A binder for this site had to cover a chemically mixed surface, built largely from strands, where greasy side chains lay among glutamines and acidic groups. Burying the former pays, but stripping water from the latter costs energy unless they find new partners. The target was a surface-adhesin protein E-like domain-containing protein from Betaproteobacteria. All structures and binding effects described here were computed, and none was measured.

Target sequence: MTRLLRCLPLVLFCHAASAQWEMLGRNEDLRLFVDRGTVQRDGDVATLWQLVDYTSAQWVGAMTVMSVHQRVEYDCAARRTRTVAGAAYSEQMGRGRQVFTEKVANPEWVAIPAGGTGEALWKIACGAQ

Starting binder: SKAKEIFEIYRKIFNDEEGEEDLKEFIEKVDEEEREYLEKLLAKAVNSDERKDLFLFLARYIINFAFKQ

Predicted structure:
């Protein structure tokens, strides 16, 4: 009765570990992506991975950056955020050379303005809000 | 655009082209909420041990204040 075995190769191929980037928005300078599958919550703090994709190269020293991959924490009790780690890449979508990688030593909370993409990310990280 | 302006300031900071002065001027033009954030960014820009993580704070600033859907 079931022909699900015909789909096994496609399912296995789709199980190749890769990020599921969803675009949340764009303007003339950048595109913003989130991977909803990376959301983790511990008490009132939620963590997720975000990616910023630049439309033009950003120079850092003698190197160029086209995308930034970030691990970001959201305070679900008090609409605040802080970036705790990330990496910059020479190509869009986290491709090419890793130009920098950094873990922020003393990350500071900052308020999230109402009505913008930061609030949309906060709602994604913290659940149905 | 605001995003392009702050990107150029950041490039200058990383290349030791006195971008901190441009950042101070930029900070004077923005609303109080943005100013508080940018003053924290400026403090990191003048600290050579923290300068390398400024690209993360720039991305956060743009998402919060310069990016619209």

The helical starting binder, the first incumbent, met the target mainly through its first helix, fourth helix and tail. A script chose the edits, always to the binder, and each mutant was compared with the incumbent, the best design so far.

The first mutant combined R to W at position 11 with D to W at position 53, and the predicted effect on binding was detrimental. In the first helix, W11 traded arginine's contact with target W59 for Q58, V60, V65 and F100. In the fourth, W53 removed a negative charge beside target E102 and hydrogen-bonded to the K103 backbone. Both looked attractive, but binder L56 lost its backbone hydrogen bond to target Q70, so the bulky rings may have disturbed the fit.

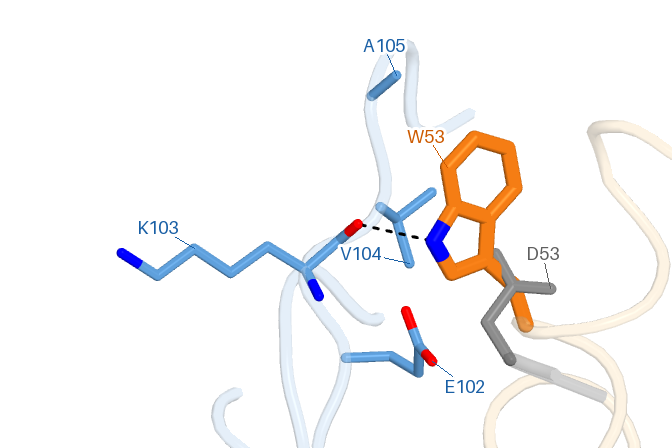
D to W at position 53 beside target E102, K103, V104 and A105, with the old side chain gray, the new one orange and target residues blue. In every panel, a dashed line is a polar contact in that particular model; the text goes by what most predictions agree on, which may be fewer bonds.

R to T at position 11 with E to S at position 33 was predicted to weaken binding. No reliable complex emerged. R11 had rested on target W59, while E33, in the third helix, only grazed target P113. Both replacements favor helices less, which may have mattered.

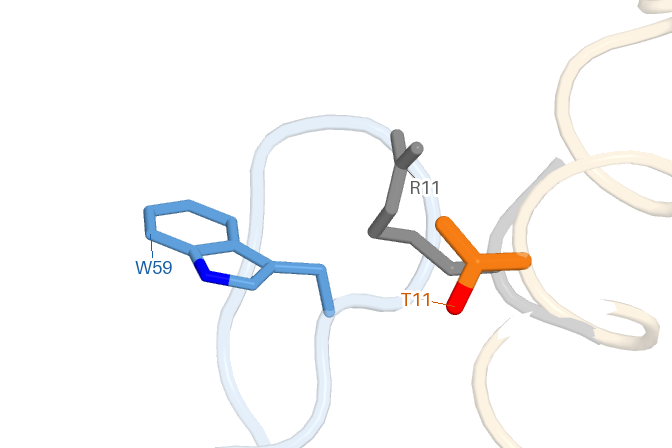
R to T at position 11, with target W59.

Next came F to Y at position 67 with K to L at position 68, expected to bind about as strongly as the incumbent. F67, in the tail, had covered target G25, R26, N27, L30, L32 and T117. L68 took over that patch, leaving Y67 with a backbone hydrogen bond to target N27. One hydrophobic group had apparently substituted for another.

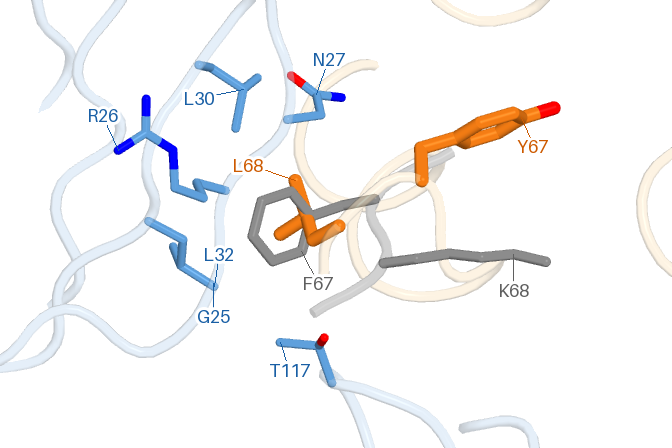
F to Y at position 67 and K to L at position 68, near target G25, R26, N27, L30, L32 and T117.

Against the incumbent, the mutant with F to V at position 65 and Q to M at position 69 was modelled to bind more weakly. Its placement was too uncertain to interpret. F65 had lain against target P113, and the terminal Q69 had hardly touched anything. Aromatic rings pack well on proline, so losing that ring was a plausible cause.

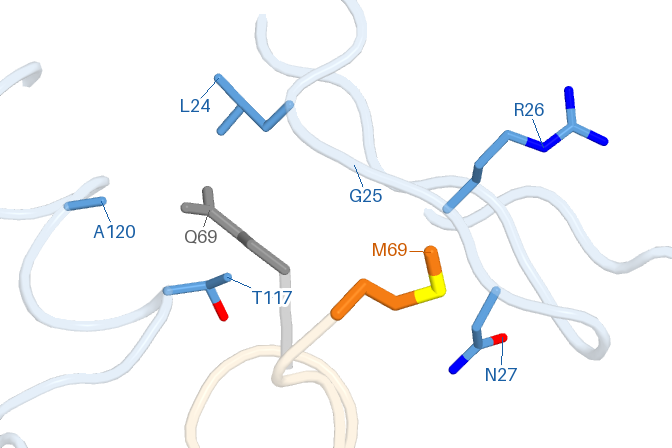
Q to M at position 69, near target L24, G25, R26, N27, T117 and A120.

With F to Y at position 7 and Y to K at position 37, predicted binding was impaired. Again there was no dependable pose. F7 had packed against target Y54 and Q58, and Y37 against target V110. Either an added hydroxyl or an added charge could have spoiled a nonpolar contact.

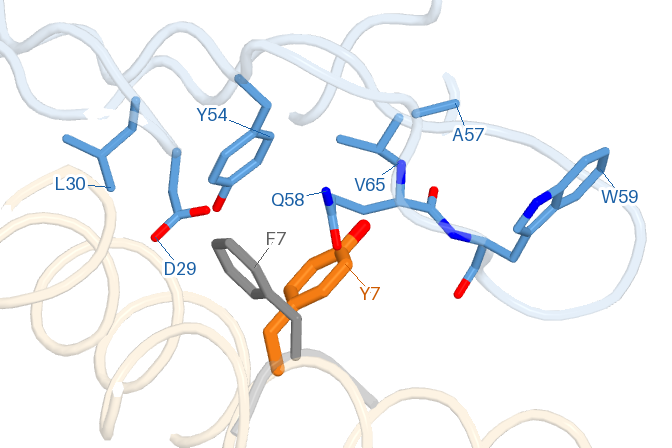
F to Y at position 7, laid onto the earlier design's pose, near target D29, L30, Y54, Q58 and W59.

The binder bearing S to F at position 1 and F to L at position 55 underperformed the incumbent in the prediction. It could not be placed with confidence. S1 had hydrogen-bonded to target D29, which a phenylalanine side chain cannot do, and F55 had spanned target V68, G86, A87, A88, F100 and E102. The two edits could not be judged separately.

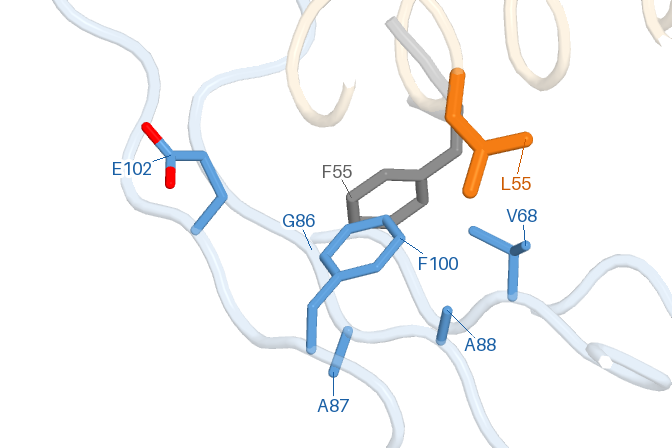
F to L at position 55, with target V68, G86, A87, A88, F100 and E102.

The computed effect of R to N at position 11 with R to Q at position 60 was strongly favorable. N11 stayed on target W59 and added a hydrogen bond to its backbone. In the fourth helix, R60 had bonded to target Y74 and leaned on T81, whereas Q60 bonded to target Q50 and Q70 and packed on V72. A neutral amide both donates and accepts hydrogen bonds and is cheaper to bury than a charge, so it probably suited those glutamines. Both edits passed into the new incumbent, sharing the credit.

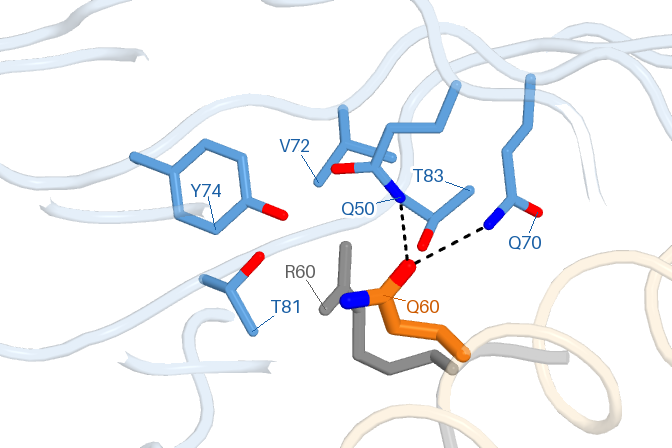
R to Q at position 60, among target Q50, Q70, V72, Y74, T81 and T83.

N to S at position 15 with F to V at position 55 left predicted binding about unchanged. S15 gave up a marginal contact with target G61, and V55 kept only target F100 from the ring's broad footprint. The contacts did not explain this tolerance, but it cautioned against blaming the earlier leucine mutant's result on ring loss alone.

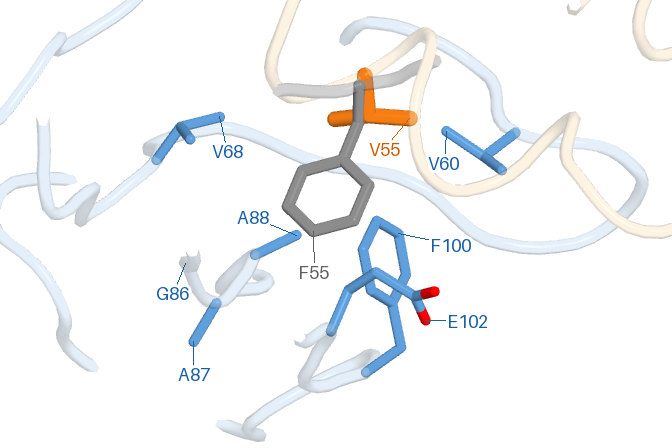
F to V at position 55, near target V60, V68, G86, A87, A88, F100 and E102.

Evaluated next, E to D at position 33 with A to I at position 59 was expected to bind more weakly than the incumbent. E33 had by now settled on target P113, which the shorter D33 scarcely reached. A59 had packed on target V68, but I59 met Q70 instead, and binder F55 left target G86, A87 and A88. The branched side chain may have crowded the fourth helix.

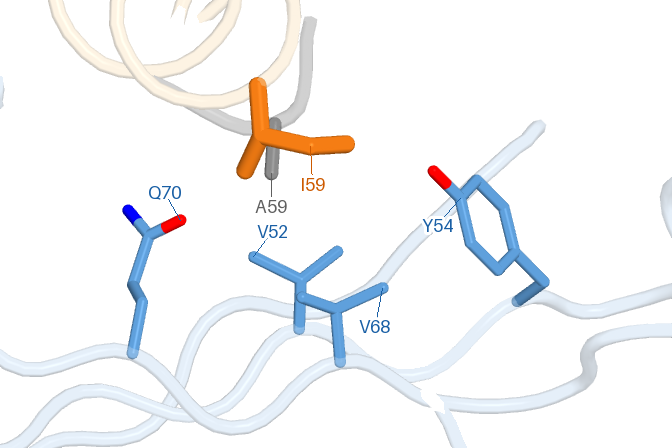
A to I at position 59, near target V52, Y54, V68 and Q70.

Relative to the incumbent, the mutant with K to Y at position 52 and F to M at position 67 was modelled to bind more tightly. K52, in the fourth helix, had touched only target E102, while Y52 also covered V60 and F100, plausibly burying more nonpolar surface. The flexible M67 kept much of the phenylalanine's patch and added backbone hydrogen bonding to target T117. Binder N11 lost its contacts with target W59, yet this mutant became the incumbent.

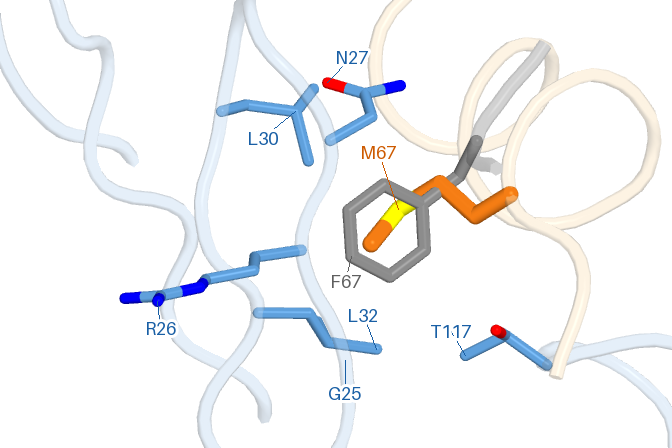
F to M at position 67, against target G25, R26, N27, L30, L32 and T117.

Predicted binding was improved with N to L at position 64 and A to Y at position 66. L64 kept asparagine's contact with target P113 and extended to T81, whose methyl group is a reasonable partner for leucine. Y66 simply retained alanine's backbone hydrogen bond to target N27, while binder K68 gained a backbone pairing with target R26. Either edit could have helped, and both were carried forward.

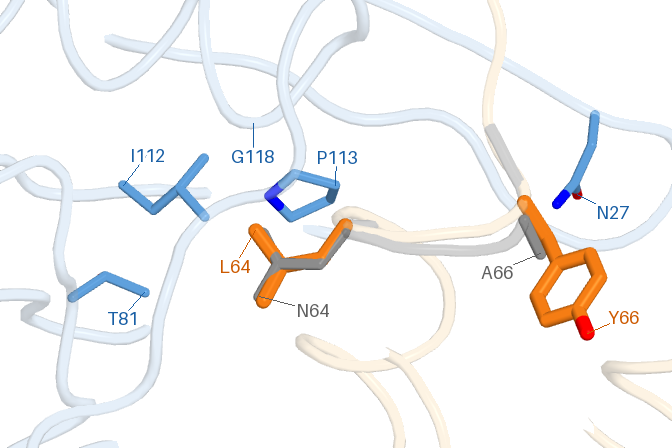
N to L at position 64 and A to Y at position 66, with target N27, T81, I112, P113 and G118.

The binder bearing N to S at position 15 and Y to G at position 52 was predicted to underperform the incumbent. S15 again lost little. G52 abandoned target V60 and F100 and only brushed E102. Since the serine had appeared in a neutral mutant, glycine was the likelier cause, removing a ring and probably loosening the helix.

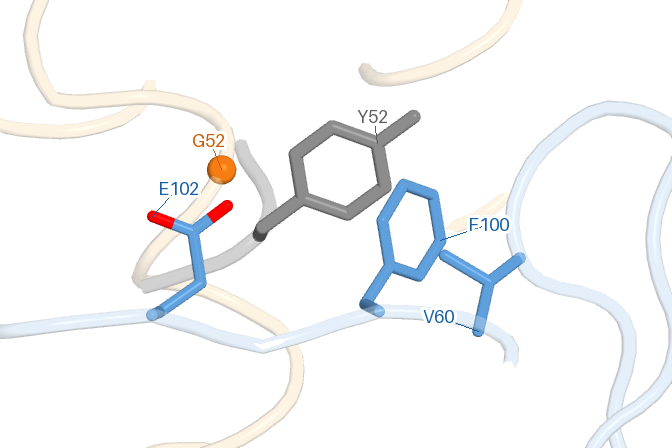
Y to G at position 52, near target V60, F100 and E102.

The computed effect of Y to F at position 52 with Q to P at position 69 was roughly neutral. F52 preserved the packing on target V60, F100 and E102, suggesting that the ring mattered more than the hydroxyl. P69 settled on target G116 and T117, but binder K68 lost its pairing with target R26. The incumbent stayed.

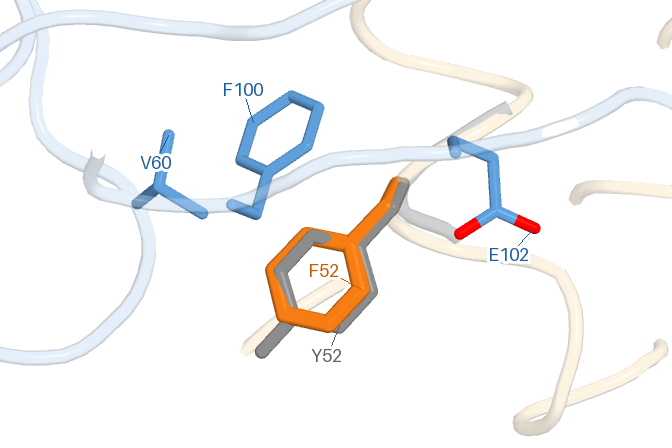
Y to F at position 52, against target V60, F100 and E102.

N to S at position 15 with M to L at position 67 weakened binding in the prediction. L67 retained methionine's contacts and added target N27, so the local packing offered no explanation. S15 had no steady partner, and its neighbor F14 lost target V60 and G61, which may have been the real cost.

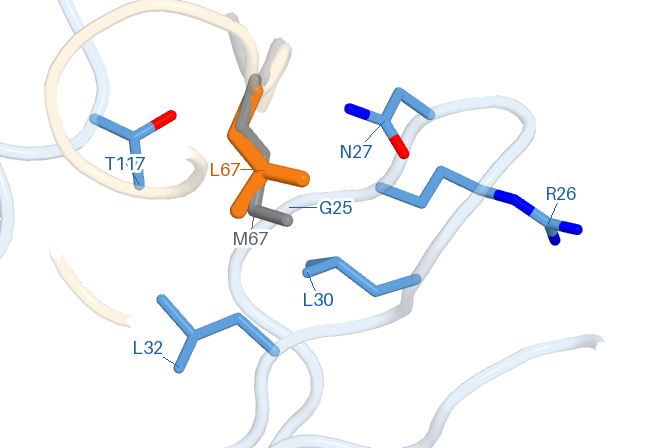
M to L at position 67, against target G25, R26, N27, L30, L32 and T117.

Another mutant, with F to A at position 14 and L to I at position 41, was expected to bind more weakly than the incumbent. A14 could not maintain the ring's contacts with target V60 and G61. Position 41, in the third helix, made no lasting target contact either way, which pointed toward the lost ring, though an effect on the fold remained possible.

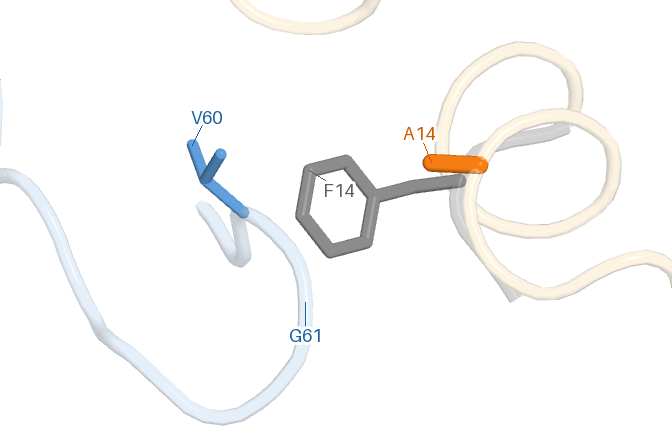
F to A at position 14, near target V60 and G61.

Set against the incumbent, the mutant with Y to H at position 52 and I to R at position 62 was modelled to bind less tightly. The smaller, more polar H52 kept target F100 and E102 but lost V60. R62 kept isoleucine's contact with target L30, bonded to Q58 and formed a salt bridge with D29. However, binder S1 and A3 lost their hold on D29, so the arginine may merely have displaced existing partners.

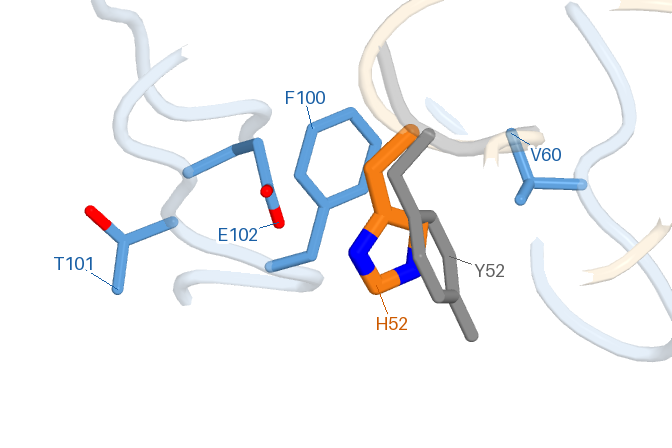
Y to H at position 52, near target V60, F100, T101 and E102.

The best design overall was therefore the incumbent carrying N11, Y52, Q60, L64, Y66 and M67. It was predicted to bind far better than the starting binder, with a confidently modelled interface.

Final binder: SKAKEIFEIYNKIFNDEEGEEDLKEFIEKVDEEEREYLEKLLAKAVNSDERYDLFLFLAQYIILFYMKQ

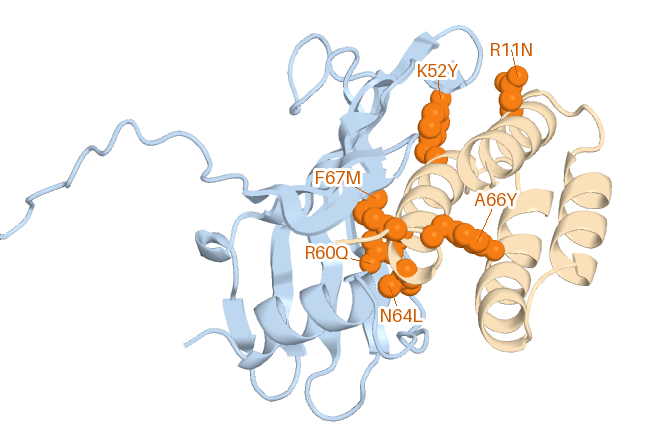
The whole final complex, with the target pale blue, the binder pale orange and side chains that differ from the start as orange spheres.

Because edits came in pairs, the lessons for single positions remained inferences. The predictions favored a fourth helix with tyrosine or phenylalanine at position 52 over target V60 and F100, a neutral amide at 60 facing target Q50, and leucine at 64 against target T81 and P113. They favored methionine at 67 on the patch around target L30 and L32, with the tail's backbone bonding to target R26, N27 and T117. They also supported keeping the binder's rings at 7, 14, 37 and 65, a small residue at 59, and an amino-terminal end engaging target D29. Position 55 tolerated valine despite its broad contacts.

Against this target, the predictions argued for avoiding glycine or histidine at binder position 52, alanine at 14, branching at 59, and added bulk or charge that won new contacts at the expense of established ones.